An arginine in a loop, flanked by a helical stretch on one side and an isoleucine and a tyrosine on the other, marked the site examined on 7,8-dihydroneopterin aldolase from Bacillota. The binder was a 119-residue nanobody. All structures and outcomes described here were computed predictions, and none was measured experimentally.

Target sequence: MDKIVLKGMRFYGYHGCLPEETKNGQPFYIDAVLYLDLSNAGQSDLLSDTVDYSQVYGLIHEIVEQRIYRLIERLAAVIADQLMLQFPFSGVDITVHKPQAPVGGSCDDVYVFVERRKV

Starting nanobody: EVQLVESGGGVVQPGGSLRLSCAASGFIFSKHLMYWYRQAAGIERELIASITSSGTTYYVDSVKGRFTISRDNSENTMYLQMNSLRAEDTGLYYCATVVNIGGRAEDVWGQGTLVTVSS

Predicted starting complex, target first:
Amino acid sequence: MDKIVLKGMRFYGYHGCLPEETKNGQPFYIDAVLYLDLSNAGQSDLLSDTVDYSQVYGLIHEIVEQRIYRLIERLAAVIADQLMLQFPFSGVDITVHKPQAPVGGSCDDVYVFVERRKV
Amino acid sequence: EVQLVESGGGVVQPGGSLRLSCAASGFIFSKHLMYWYRQAAGIERELIASITSSGTTYYVDSVKGRFTISRDNSENTMYLQMNSLRAEDTGLYYCATVVNIGGRAEDVWGQGTLVTVSS
């Protein structure tokens, strides 16, 4: 299945349940896998036959840095739903990384993965 | 107080035009993704158009080419120019956004403005 991948988009956000998280913020990383048919753009070499990646990045950036959610599960769901709503993707896979999540011990990364597909 | 107030609805013949306005207050309008929704009788609200803080627009297929969303950040106002109106465009039109209230993202809705397209 054809896809576009934006991997490792780094943002600074204030998502979390603890007061220090909403006060101080922390880095969040987003991976997005965007399912769409690439055959037209692959034949035409025309920008108009594909999705502008900078618009996808801009929407994700606006959501992650302007909004504050308690859960990265909610953040991931919002990102996925907004991409499915505003772009002609047949599906998206969204991973939200919160490597500094306060888990009470040593952990290399904490992330959630959500997927959306057109019904 | 975060507030959205729609205006410009009315009764119009098929093929006619209307311009809706959404006056925003209580938040930094220029930094927020703004939405227009509509609700026909007996149907759930549906997104019809959106505009990002940077001015990127989205439209559902049923209104594309007929409706134009725009924003004036100096007047804290979003607009929906509706041309070539059809009976199926009849409904209550809402503006909406997402704003951090009490440090958390919350959906904010206007009360709606009624558009009636009748022959």

Numbering runs sequentially along each chain, without an antibody scheme. Each variant was compared with the incumbent, the best design up to that point. Mutated positions always belong to the nanobody.

## Variant 1

L to Y at position 33 was paired with Y to W at position 35, both in CDR1. The L33 backbone had hydrogen-bonded to target E62, while Y35 had bonded to target R67 and Q82. The pair was predicted to destabilize the complex severely. No reliable pose emerged; added bulk at either position may have crowded the interface.

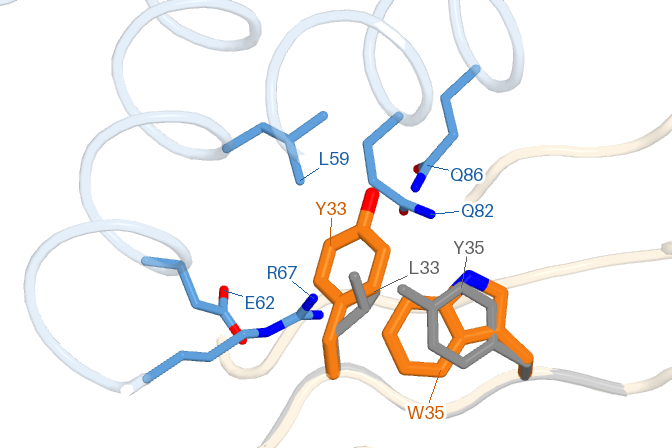
L to Y at position 33 and Y to W at position 35 (old side chains gray, new orange), overlaid on the incumbent's pose near target E62, R67 and Q82 (blue). In every panel, a dashed line is a polar contact in that particular model; the discussion ignores those that don't recur across predictions.

## Variant 2

Y to I at position 58 (CDR2) accompanied N to K at position 100 (CDR3). Y58 had lain against target L85 and Q86, and N100 had hydrogen-bonded to the backbone of target Q66 and I68. This was a far poorer predicted binder, with uncertain placement. Lysine may have failed to replace the amide's bonds, although neither mutation was tested alone.

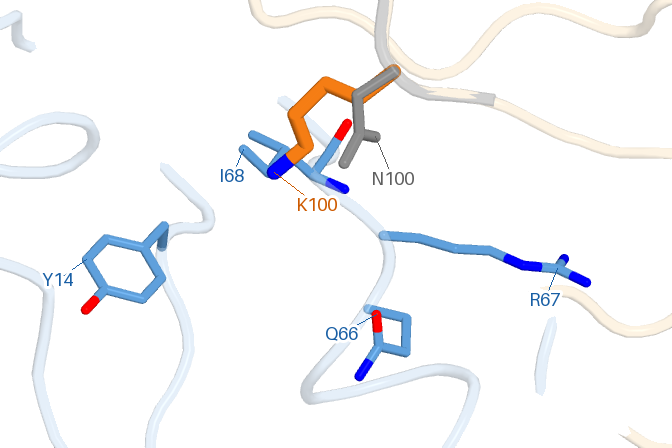
N to K at position 100, overlaid near target Q66, R67 and I68.

## Variant 3

T to K at position 52, where threonine had grazed target E62, came with N to Q at position 100, the partner of the target's Q66 and I68 backbone. By the model, the variant was much less likely to bind. Its geometry was unresolved, but glutamine's extra length or lysine's size and charge could have interfered.

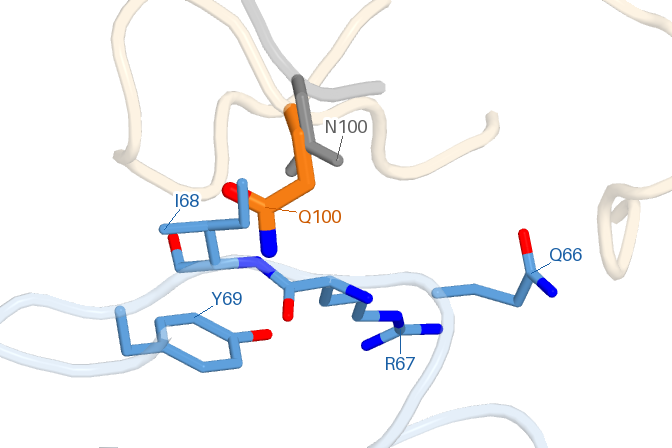
N to Q at position 100, overlaid near target Q66, R67, I68 and Y69.

## Variant 4

K to R at position 31 joined Y to R at position 58. K31 had only brushed target E62 and Q66, whereas Y58 had covered target L85 and bonded to its backbone. The mutations were predicted to diminish binding greatly, and gave no dependable pose. Replacing an aromatic ring with a charge seemed the likelier cause.

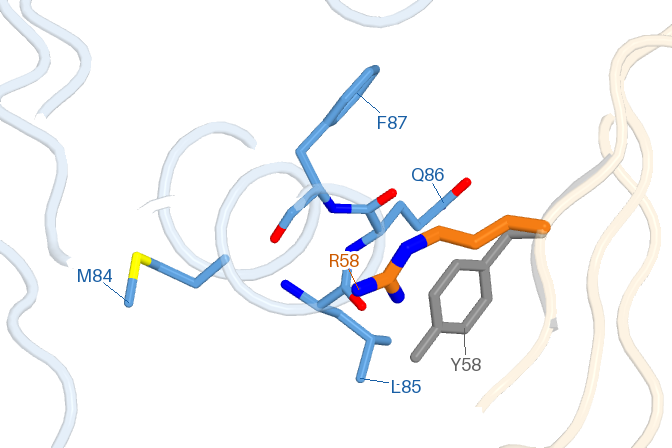
Y to R at position 58, overlaid near target L85, Q86 and F87.

## Variant 5

A to W at position 105 altered a CDR3 residue that had rested on target Y69 and shared a backbone-to-backbone hydrogen bond with target I68. A much poorer predicted binder resulted. It could not be placed reliably, perhaps because such close backbones left no room for an indole.

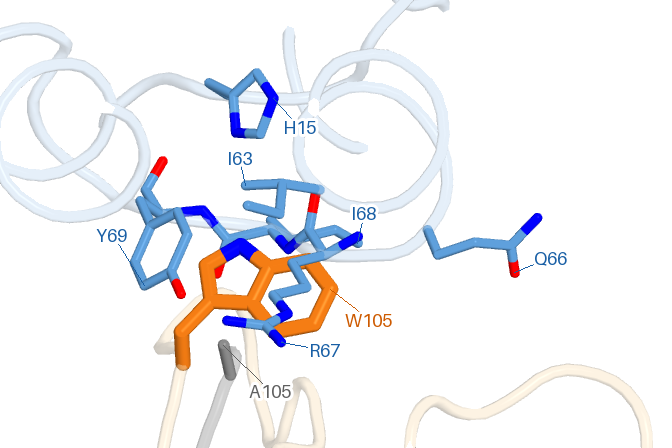
A to W at position 105, overlaid near target R67, I68 and Y69.

## Variant 6

Y to H at position 58 was combined with A to W at position 105, changing the residues against target L85 and Y69, respectively. Strong destabilization of the complex was predicted, without a trustworthy pose. Tryptophan alone had done likewise, so histidine's effect remained unknown.

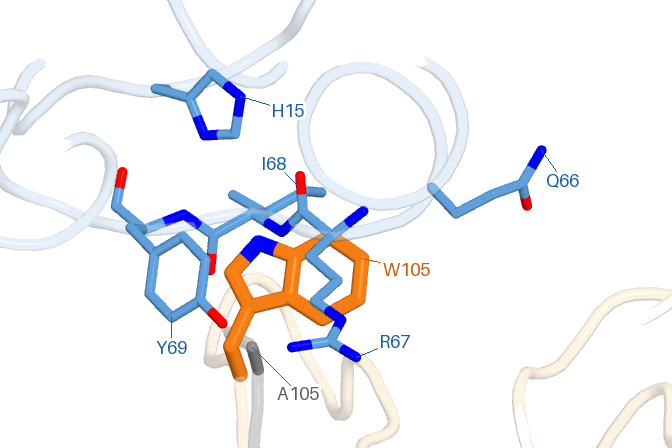
A to W at position 105, overlaid near target H15, I68 and Y69.

## Variant 7

Y to N at position 58 removed the ring lying on target L85 and Q86. The model rated this variant far less likely to bind and left its position uncertain. A short, polar amide probably could not supply the nonpolar surface needed there.

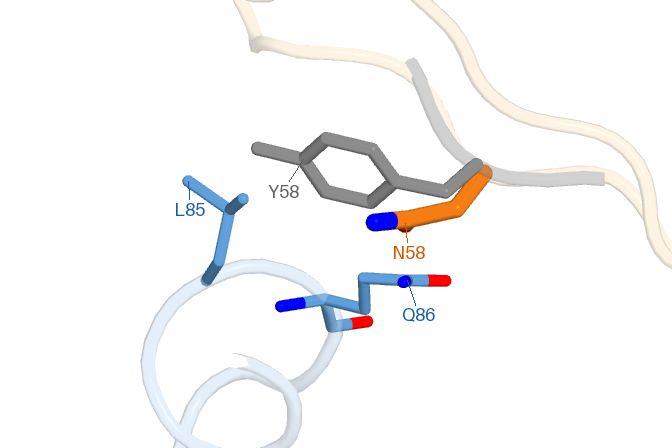
Y to N at position 58, overlaid near target L85 and Q86.

## Variant 8

Y to W at position 35 and N to D at position 100 changed two hydrogen-bonding residues that had both contacted target R67. Predicted binding was sharply diminished, and no credible pose remained. Tryptophan lacks tyrosine's hydroxyl and an aspartate side chain cannot donate hydrogen bonds, so either could have been responsible.

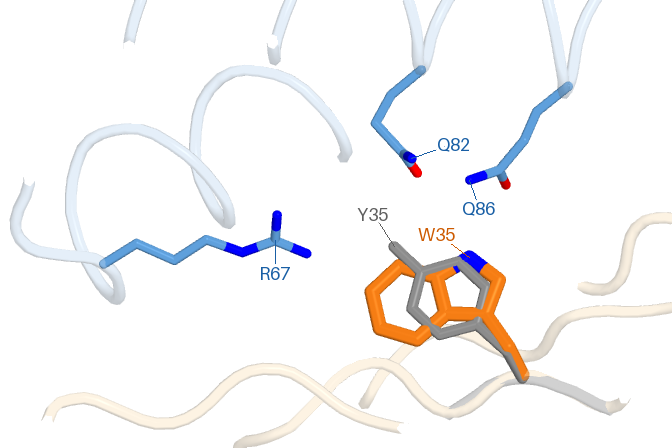
Y to W at position 35, overlaid near target R67, Q82 and Q86.

## Variant 9

T to L at position 52 replaced a CDR2 residue that had scarcely reached target E62. The mutation was predicted to stabilize the complex, and this variant became the incumbent. L52 settled against target G58, L59 and E62, plausibly filling the space that glycine left on the helix surface. Binder Y58 also shifted its hydrogen bond from the backbone of target L85 to that of Q55.

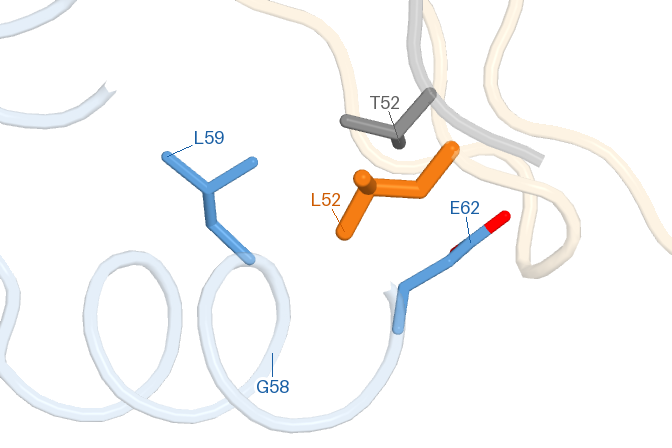
T to L at position 52, with target G58, L59 and E62.

## Variant 10

L to I at position 52 rebranched the side chain lying on target G58, L59 and E62. Predicted binding was essentially unchanged, and leucine stayed. I52 kept target G58 and E62, while binder Y58 took up contact with target L59, suggesting that either aliphatic shape could serve.

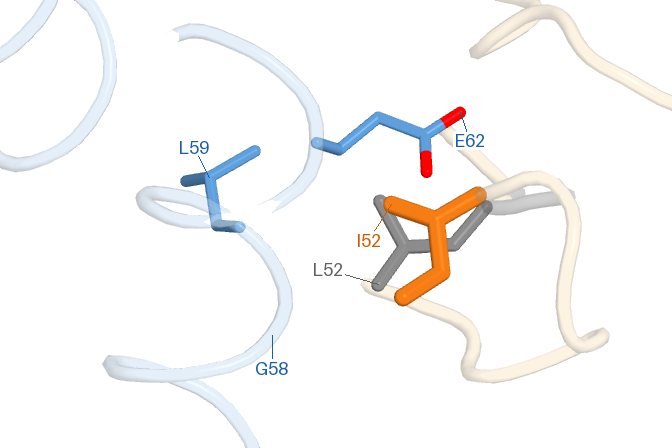
L to I at position 52, with target G58, L59 and E62.

## Variant 11

Y to I at position 58 was paired with G to R at position 103. In the incumbent, Y58 had contacted target Q55 and F87, and G103 had skimmed target I68. Together they were predicted to boost binding, and both were carried forward.

I58 nestled against target Q55, Q86 and F87, and R103 hydrogen-bonded to target T22. The binder's T57 backbone gained a bond to target Q55, while binder R104 lost one to target G16. Either mutation could have supplied the gain. Isoleucine's acceptance here pointed to lysine as the problem in variant 2, although position 52 had also changed since then.

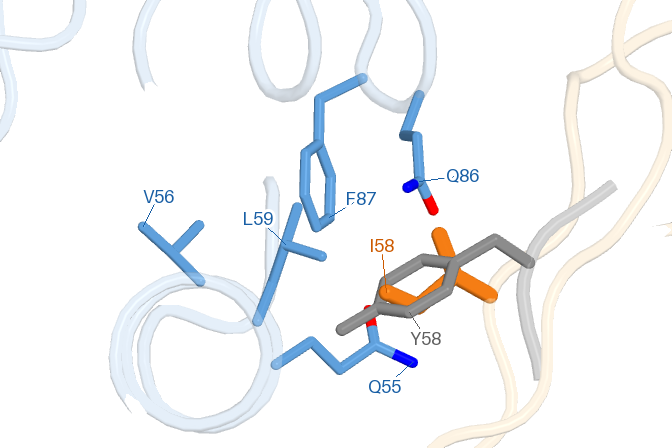
Y to I at position 58, with target Q55, Q86 and F87.

## Variant 12

V to R at position 98 and R to W at position 103 replaced the residues resting on target R67 and T22, respectively. The variant was far less likely to bind, by the model, and had no reliable placement. Repulsion between binder R98 and target R67 was plausible, but the tryptophan could also have contributed.

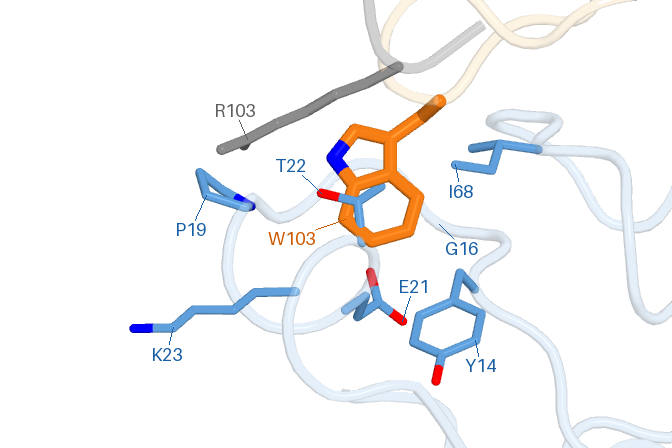
R to W at position 103, overlaid near target P19, T22 and I68.

## Variant 13

L to Y at position 33 enlarged a residue that now only lightly touched target L59, E62 and R67. It was predicted to destabilize the complex greatly. Y33 met target E62 and I63 and hydrogen-bonded to R67, but binder Y35 lost both its bond and its packing with target Q82. The new ring apparently gained contacts at its neighbour's expense.

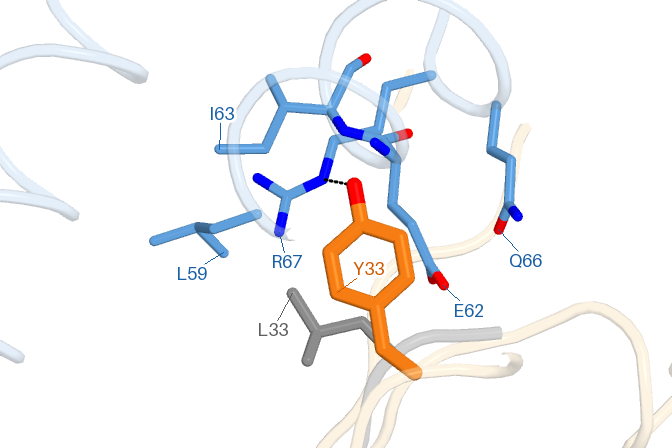
L to Y at position 33, with target E62, I63 and R67.

## Variant 14

R to L at position 103 removed the side chain bonded to target T22. This was a comparable predicted binder, so arginine was retained. L103 only grazed target T22 and I68, while binder R104 regained its bond to the target's G16 backbone. The T22 bond thus appeared dispensable or readily offset.

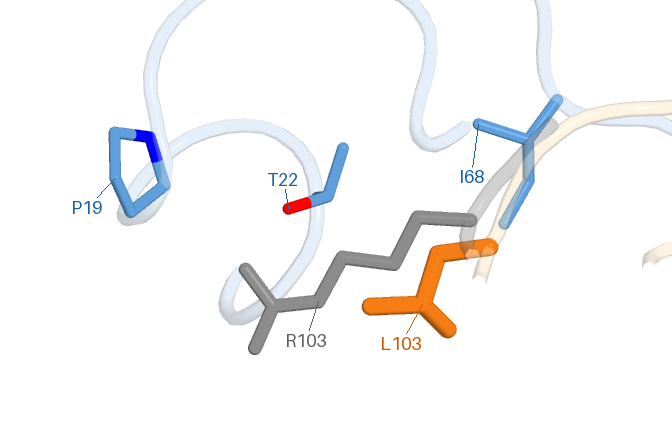
R to L at position 103, with target P19, T22 and I68.

## Variant 15

R to N at position 104 neutralized a residue in marginal contact with target I68 and R70. The model found binding about equally likely, and the incumbent stood. N104 remained peripheral to target I68, Y69 and R70, which probably explained why its charge mattered little.

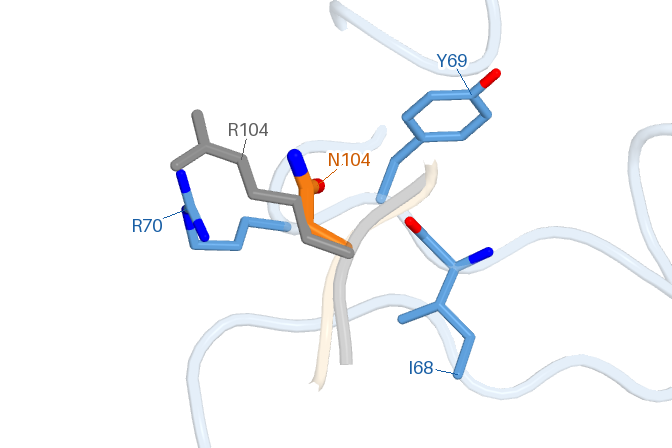
R to N at position 104, with target I68, Y69 and R70.

## Variant 16

L to M at position 33 exchanged the leucine loosely adjoining target L59, E62 and R67. Predicted stability hardly moved, and the mutation was not kept. M33 lay against target L59 and E62 and bonded to E62 through its backbone, but binder L52 lost its packing on that glutamate, perhaps cancelling any gain.

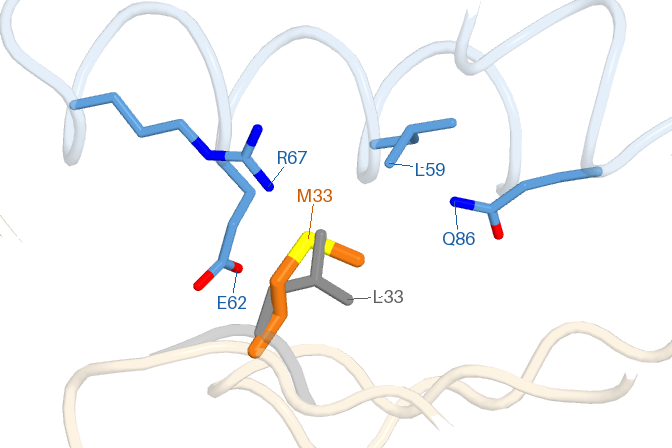
L to M at position 33, with target L59, E62 and R67.

## Variant 17

S to D at position 50 changed a CDR2 residue that had hydrogen-bonded to target Q86. It was predicted to diminish binding drastically. No dependable pose was obtained; burying a larger, charged group in place of a hydroxyl was a likely cost.

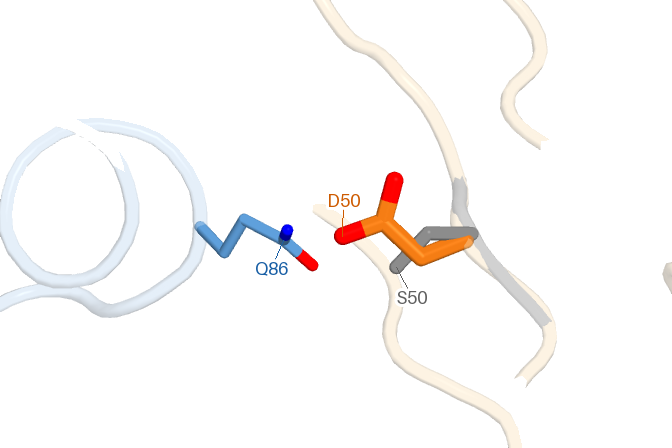
S to D at position 50, overlaid near target Q86.

## The resulting interface

Variant 11 was the best overall and a far better predicted binder than the start. It carried T to L at position 52, Y to I at position 58 and G to R at position 103.

Final nanobody: EVQLVESGGGVVQPGGSLRLSCAASGFIFSKHLMYWYRQAAGIERELIASILSSGTTIYVDSVKGRFTISRDNSENTMYLQMNSLRAEDTGLYYCATVVNIGRRAEDVWGQGTLVTVSS

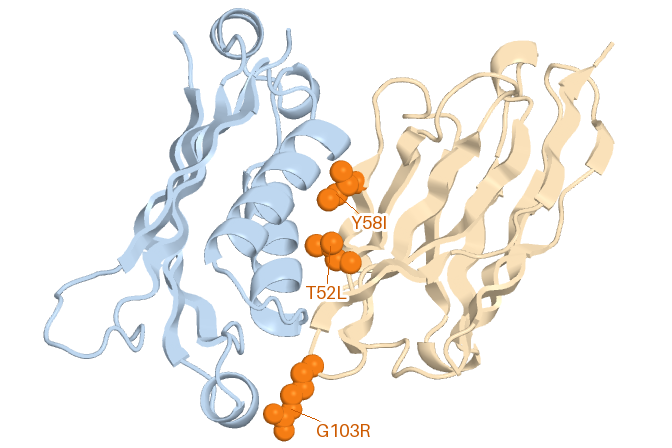
The final complex, with the target pale blue, the nanobody pale orange and side chains differing from the start as orange spheres.

Against the target's helices, the predictions favored leucine or isoleucine at binder position 52, a largely nonpolar side chain at 58, and hydroxyl-bearing Y35, S50 and S53 bonding to target R67 and Q82, Q86, and E62, respectively. Framework L47 added packing on target L85 and Q86. Along the target's R67 loop, they favored keeping the compact binder residues V98, N100 and A105, the last two bonded to the target backbone. Positions 103 and 104 were more permissive, and 33 accepted leucine or methionine. The predictions argued against bulky aromatics at 33 or 105, aspartate at 50 and asparagine at 58. Mutations at 35, 98 and 100 also fared poorly, though they were only tested alongside others.